# Nanobody variants against bacterial dihydrofolate reductase

The target is a bacterial dihydrofolate reductase, the enzyme that reduces dihydrofolate to tetrahydrofolate. The site spans helices and loops that mix hydrophobic and positively charged side chains, and the binder is a nanobody (VHH). All structures and binding effects here are computed predictions, not measurements.

Target sequence: MKLILIAAVSKNGVIGKADALPWYIPEDLKHFKQMTTGKACLMGKRTFDSIMNRLKKPLPERESIVVSRQTDWQPPEGVKVFHSLEEALKYLEHHKEVMVIGGGQVYSQTIDKADKLILTEVHKEIDGDVLFPKFDKSLWNEVFREDHPEFSFVEYEKNEQ

Starting nanobody: EVQLVESGGGLVQPGGSLRLSCAASGFLFDDYFMSWVRQAPGKGLEWVATIDPYFGFDYYVDSVKGRFTISRDNAKKSLYLQMNSLRAEDTAVYYCARVPPGLTRPPRPGDFDHRGQGTLVTVSS

Predicted structure:
Amino acid sequence: MKLILIAAVSKNGVIGKADALPWYIPEDLKHFKQMTTGKACLMGKRTFDSIMNRLKKPLPERESIVVSRQTDWQPPEGVKVFHSLEEALKYLEHHKEVMVIGGGQVYSQTIDKADKLILTEVHKEIDGDVLFPKFDKSLWNEVFREDHPEFSFVEYEKNEQ
Amino acid sequence: EVQLVESGGGLVQPGGSLRLSCAASGFLFDDYFMSWVRQAPGKGLEWVATIDPYFGFDYYVDSVKGRFTISRDNAKKSLYLQMNSLRAEDTAVYYCARVPPGLTRPPRPGDFDHRGQGTLVTVSS
Repeated sequence: MKLILIAAVSKNGVIGKADALPWYIPEDLKHFKQMTTGKACLMGKRTFDSIMNRLKKPLPERESIVVSRQTDWQPPEGVKVFHSLEEALKYLEHHKEVMVIGGGQVYSQTIDKADKLILTEVHKEIDGDVLFPKFDKSLWNEVFREDHPEFSFVEYEKNEQ
Repeated sequence: EVQLVESGGGLVQPGGSLRLSCAASGFLFDDYFMSWVRQAPGKGLEWVATIDPYFGFDYYVDSVKGRFTISRDNAKKSLYLQMNSLRAEDTAVYYCARVPPGLTRPPRPGDFDHRGQGTLVTVSS
């Protein structure tokens, strides 16, 4: 199983707020759809709720895997819920690729296990309360970069050493 | 060719509600951010709201936050504006507008590459 984190991250590490993105980058929203369509998406309950609030349904054409401590929550049809990250990863062990789509706690719990990071590096410092986990870039190879004036699409793969 | 046709305007009392619709054709609606803009009598165009096609993130000018809701139905190629708690200041011609690709800031009235003919909303006692 290849574990991939996908996120948009500001210059100062902000990945957003619960109800809104603090930036307006239409190309990033298109990129996220393209990179995650057809795949299993691992997320926390708050991220799932934010999607449901805006779309009134789970992300189309993706398998939604939600981690929540709530034992009495009934997910919508077609959505899988697990009460720990370890249970979710066990379920996903035979998947080829798993996309971690947030939020901050799930990123923090998964980044040391990740094989690949797909990041949109936003070129501004942004006020926000949710941060992407710090990671040691010396452990990662940059394998793709596409620079734009306000942001860059960047991919990192884990070093073998 | 790109076509945007607005409807649903009319006369309404202050505090009332209206729902505007826009039928889109001639382009891949599902790939475009869409906006409402308005023009009050004797004034320039004002951006009102924008909605993304992928996740439904919506953005509003401050004067309508909490009162207006932009929405879309990609299957029907349609854009909507639910307007509640209407005020006299909301009197305007409302236009459906397409946002050009590559814009990295909220659109301003001069940014749109296509807009419809508009529908008149009059808020009056």

Numbering runs sequentially along each chain, without an antibody scheme. Initially, binder F33 in CDR1 and D52, Y54, F55 and F57 in CDR2 surround target L29, while binder F33, Y59, P106 and P107 meet target Y24. Each candidate is made from and compared with the reference, the best design so far.

## Y54→Q + G56→D

Q: Does Y54→Q + G56→D favour or disfavour binding?

A: It strongly disfavours predicted binding. Binder Y54 lies against target L29, K30 and K33, while G56 grazes target R54 and L55. The candidate cannot be placed reliably, and losing either the ring or glycine's flexibility could be responsible.

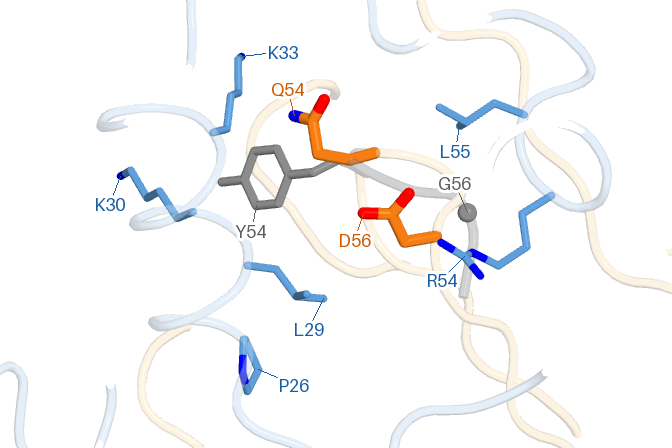
Y54→Q + G56→D overlaid on the reference pose, with old side chains gray, new ones orange and target residues, including L29, K30, K33 and R54, blue. The close-ups each come from a single predicted structure, whose polar contacts are dashed; the text counts only contacts that most of the models share.

## F55→G + L103→F

Q: Does F55→G + L103→F enhance binding?

A: No, predicted binding falls sharply, and no dependable pose emerges. Glycine removes a ring resting on target L29, F32 and L59, whereas binder L103 in CDR3 only brushes target Y24 and P26. Lost hydrophobic packing is plausible, but neither mutation is isolated.

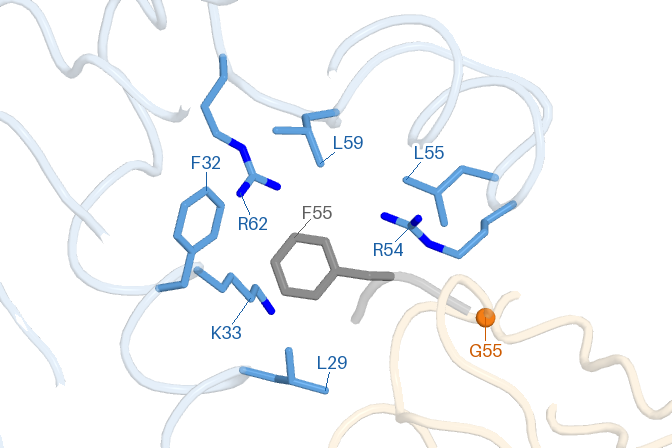
F55→G overlaid on the reference pose, near target L29, F32 and L59.

## D58→G

Q: How does D58→G look for binding?

A: Promising: modelled binding improves, and D58→G is carried forward. Neither residue at this CDR2 position holds a steady target contact, and binder P107 loses its packing on target Y24, so the contacts do not explain the gain.

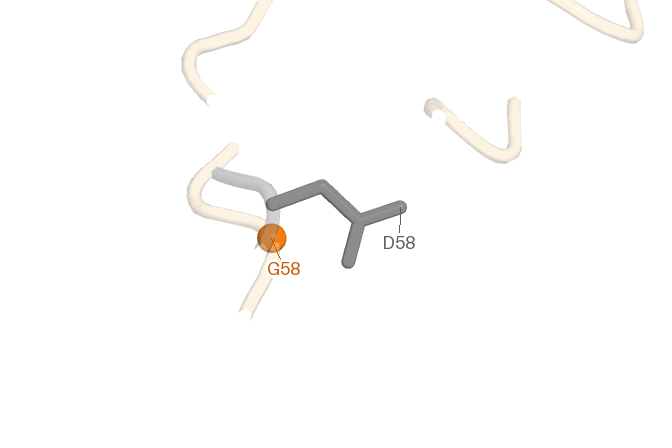
D58→G, with no target residue close enough to draw.

## F33→I

Q: Would the nanobody bind better or worse after F33→I?

A: Worse, by prediction. The phenylalanine covers target Y24, P26 and L29, but isoleucine only skims Y24 and P26. A new backbone hydrogen bond from binder G56 to target R54 apparently cannot compensate.

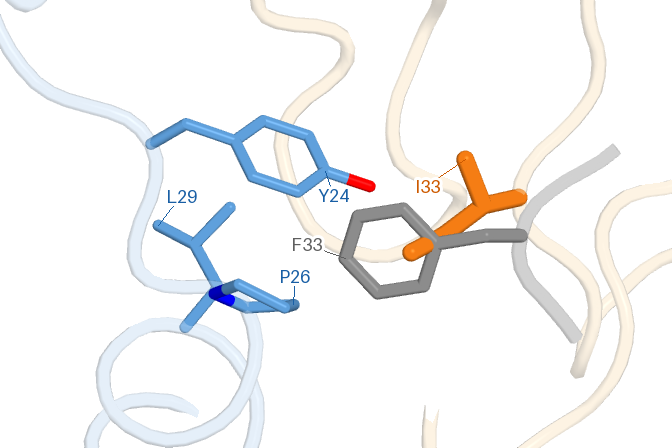
F33→I beside target Y24, P26 and L29.

## F33→N

Q: Does F33→N favour or disfavour binding?

A: It heavily disfavours computed binding, leaving the pose uncertain. A small polar amide probably cannot replace the ring's packing on target Y24, P26 and L29 in this reference.

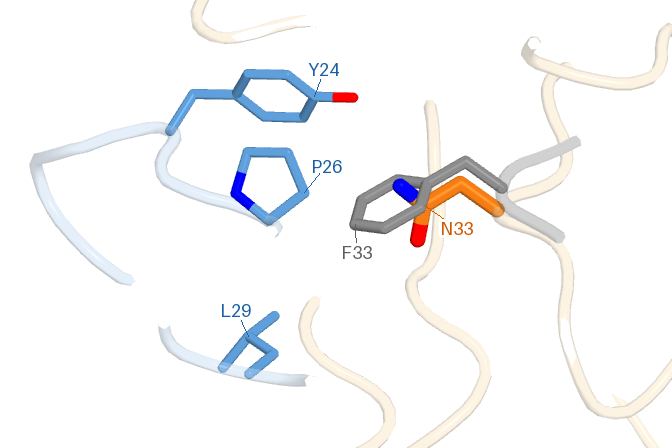
F33→N beside target Y24, P26 and L29.

## Y54→F + D111→Y

Q: Does Y54→F + D111→Y enhance binding?

A: No, it is predicted to reduce binding greatly. Binder Y54 loses only its hydroxyl beside target L29, K30 and K33, and D111 in CDR3 has no lasting target contact to lose. Without a trustworthy pose, the cause stays open.

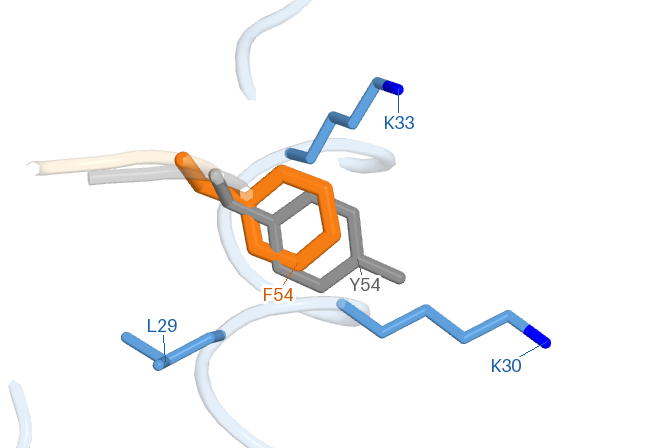
Y54→F beside target L29, K30 and K33.

## R105→Y

Q: How does R105→Y look for binding?

A: Poor; predicted binding deteriorates. This CDR3 position trades a positive charge for an aromatic ring, yet both residues merely graze target Y24, so the contacts offer no explanation.

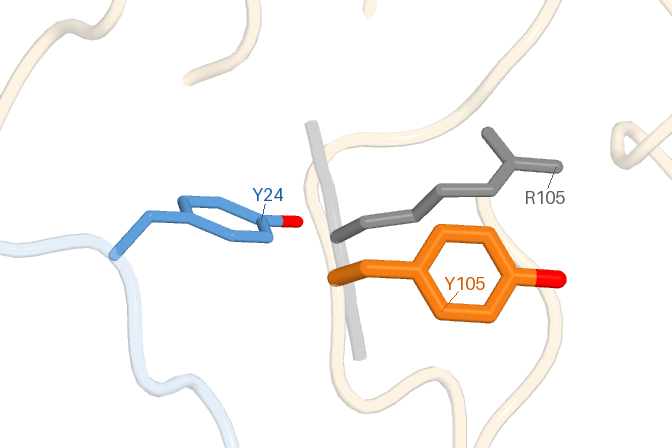
R105→Y beside target Y24.

## F57→H

Q: Would binding be better or worse after F57→H?

A: Much worse, as modelled. Binder F57 packs against target L21, L29 and R54, while the smaller, more polar histidine keeps only L21. Binder G56, S71 and R72 gain contacts with target R54, but the lost hydrophobic packing seems to matter more.

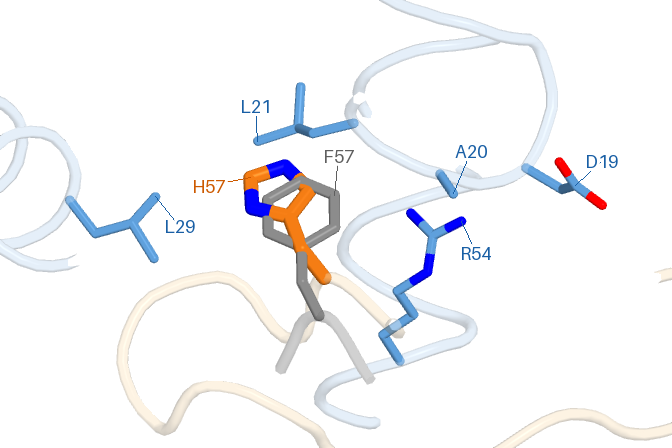
F57→H near target L21, L29 and R54.

## R105→V

Q: Does R105→V favour or disfavour binding?

A: It strongly disfavours predicted binding, with no reliable placement. The arginine's faint contact with target Y24 cannot account for this. It may instead support the shape of CDR3.

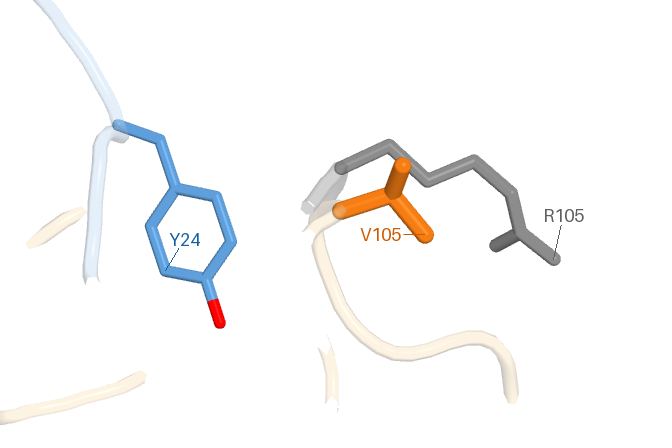
R105→V beside target Y24.

## F33→M + F57→I

Q: Does F33→M + F57→I enhance binding?

A: No, computed binding drops steeply, and the pose is unresolved. Both binder rings normally press on target L29. Their replacements are also hydrophobic, suggesting that shape matters at one or both positions.

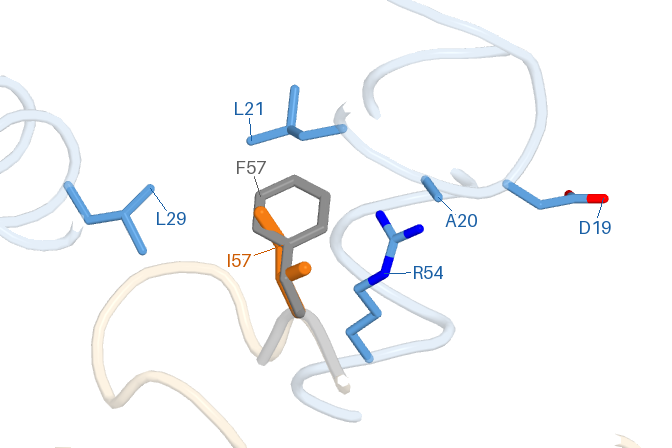
F57→I near target L21, L29 and R54.

## P106→L

Q: How does P106→L look for binding?

A: Promising: predicted binding improves, and P106→L joins D58→G in the reference. Both residues pack from CDR3 onto target Y24. Leucine's longer side chain may fit that ring better, or its freer backbone may help the loop settle.

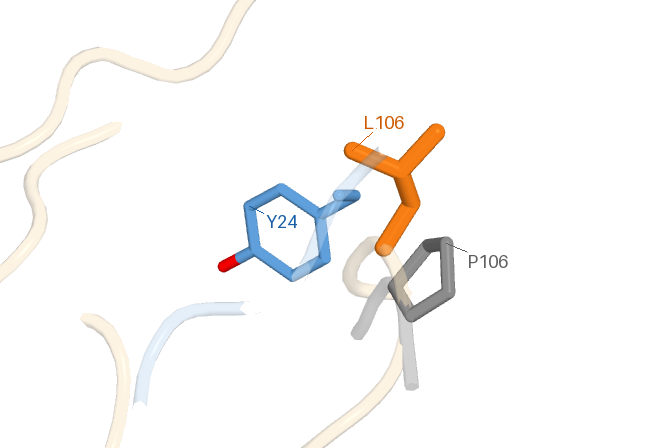
P106→L beside target Y24.

## F55→E

Q: Would binding be better or worse after F55→E?

A: Far worse, by prediction. Glutamate keeps contact with target F32 and K33 and forms a salt bridge with R62, but loses the packing on L29 and L59 and the backbone hydrogen bond to R54. Binder F57 also trades target L21 for L55. Here the charge pair apparently cannot repay those losses.

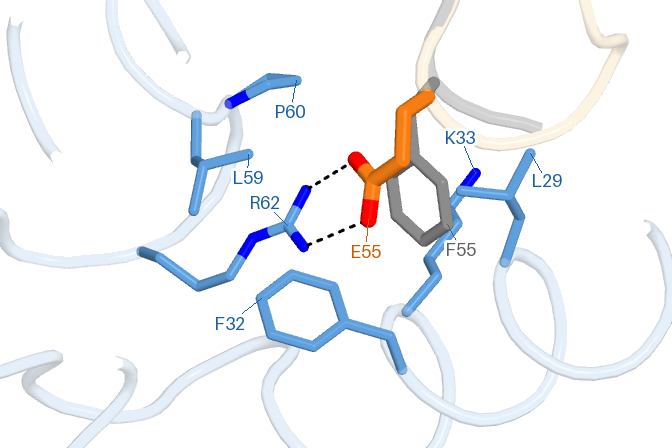
F55→E near target L29, F32, K33 and R62, with the old binder laid onto the new pose.

## F33→S + F55→E

Q: Does F33→S + F55→E favour or disfavour binding?

A: It strongly favours predicted binding, and both mutations enter the reference. Binder S33 packs on and hydrogen-bonds to target Y24, giving up P26 and L29. Binder E55 lies against target L29 and K33 and forms a salt bridge with R62.

The pose shifts: binder T50 and D52 gain target Y24, binder Y54 exchanges packing on target L29 and K33 for P26, and binder F57 leaves target L21. Since F55→E alone fares badly, the small serine may permit a pose that suits glutamate. F33→S is not tested alone.

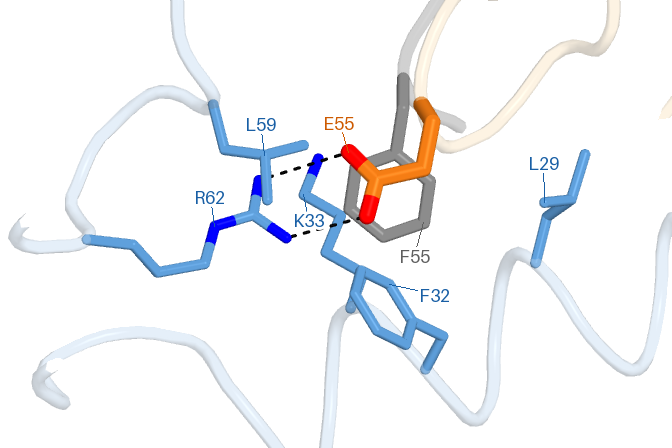
F55→E near target L29, K33 and R62, with the old binder laid onto the new pose.

## S33→I

Q: Does S33→I enhance binding?

A: No, it reduces modelled binding. Isoleucine reaches target P26 but lacks the hydroxyl that bonds to Y24. Binder D52 and T104 also lose contacts with target Y24, although T104 gains a hydrogen bond to target E150. The extra bulk may disturb this close fit.

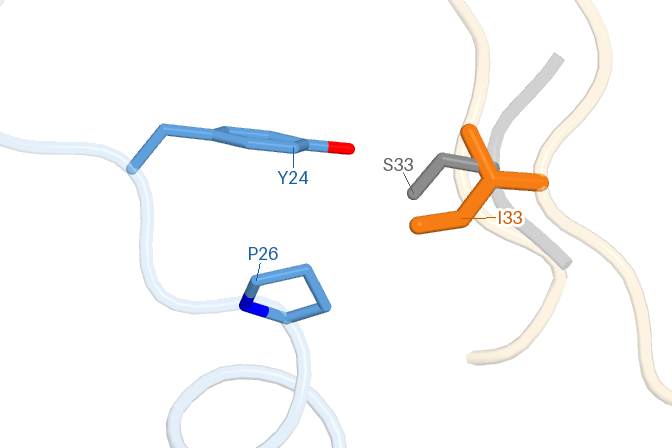
S33→I beside target Y24 and P26.

## Y54→T + G56→V

Q: How does Y54→T + G56→V look for binding?

A: Very poor; predicted binding deteriorates sharply, with no convincing pose. Binder Y54 now rests on target P26 and K30 and makes a backbone hydrogen bond to K33. Threonine may be too short, or valine may crowd target R54 and L55.

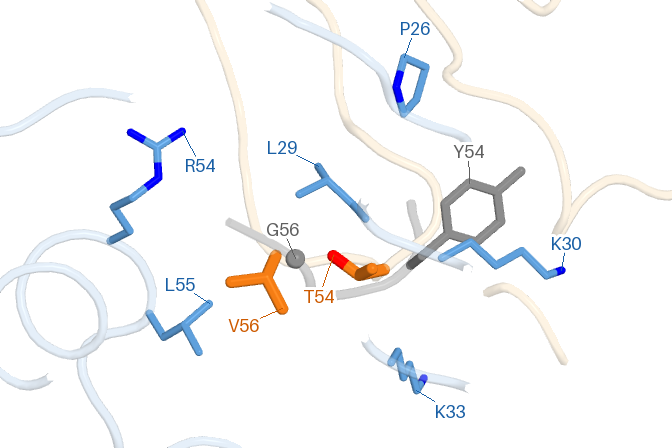
Y54→T + G56→V near target P26, K30, K33, R54 and L55.

## R105→P

Q: Would binding be better or worse after R105→P?

A: Much worse, as computed. In this reference, binder R105 shares a backbone-to-backbone hydrogen bond with target Y24. Proline, which lacks an amide hydrogen and restricts the backbone, loses that bond. Neighbouring T104 also lets go of target I25 and K124, suggesting a distorted loop.

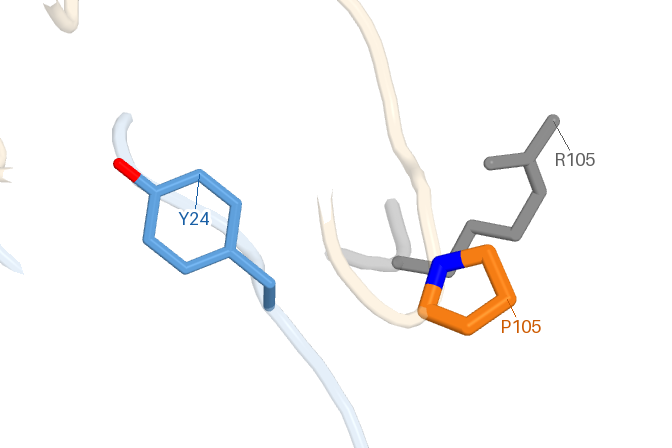
R105→P beside target Y24.

## G102→Y

Q: Does G102→Y favour or disfavour binding?

A: It does neither appreciably in the prediction, so the reference stands. Binder G102 in CDR3 hardly reaches target E27, and tyrosine finds no steady partner. Binder T104 loses its hydrogen bond to target K124 at little apparent cost.

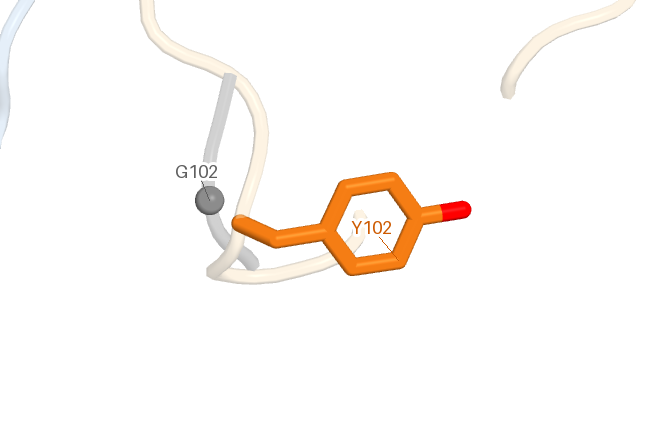
G102→Y, with no target residue close enough to draw.

## L106→V

Q: Does L106→V enhance binding?

A: No, it is expected to reduce binding. Leucine packs against target Y24, which the shorter valine scarcely reaches, so reach probably matters. Binder framework residue T69 also loses contact with target K56.

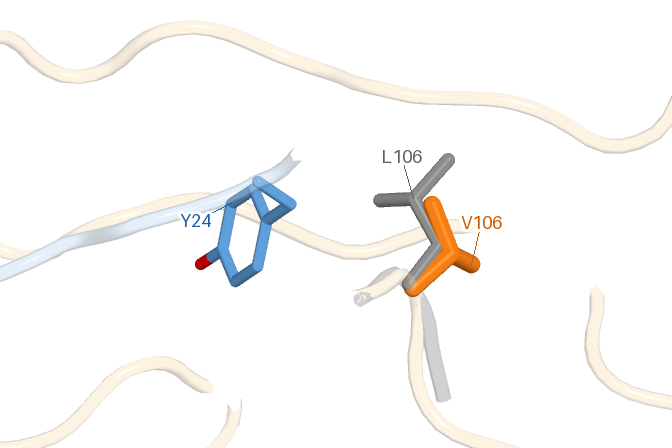
L106→V beside target Y24.

## What this target wants from a binder

The best design overall is the candidate that adds F33→S + F55→E to D58→G + P106→L. It is predicted to bind far better than the start, with a confidently modelled interface.

Final sequence: EVQLVESGGGLVQPGGSLRLSCAASGFLFDDYSMSWVRQAPGKGLEWVATIDPYEGFGYYVDSVKGRFTISRDNAKKSLYLQMNSLRAEDTAVYYCARVPPGLTRLPRPGDFDHRGQGTLVTVSS

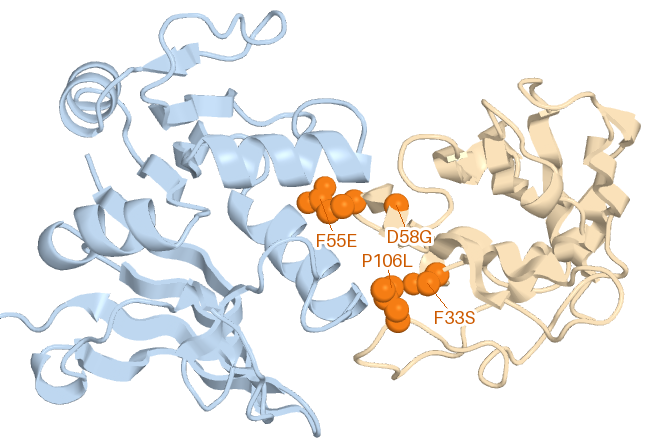
The final complex, with the target pale blue, the binder pale orange and side chains that differ from the start as orange spheres.

The predictions favour surrounding target Y24 with leucine at binder position 106, packing from binder T50, D52 and Y59, and backbone hydrogen bonds from binder T104 and R105. They also favour a small hydrogen-bonding serine at 33 together with glutamate at 55, which pairs with target R62. Outside that combination, phenylalanine fares best among the residues tried at both positions.

In CDR2, the favoured design keeps aromatic Y54 against target P26 and K30, and hydrophobic F57 against target L29, R54, L55 and L59. It has glycines at 56 and 58, the latter bonding through its backbone to target R54.

The predictions argue against histidine at binder position 57, valine at 106, isoleucine or asparagine at 33, glutamate at 55 without serine at 33, and replacing R105. Positions 54 and 56 also call for caution, although they change only in paired mutations.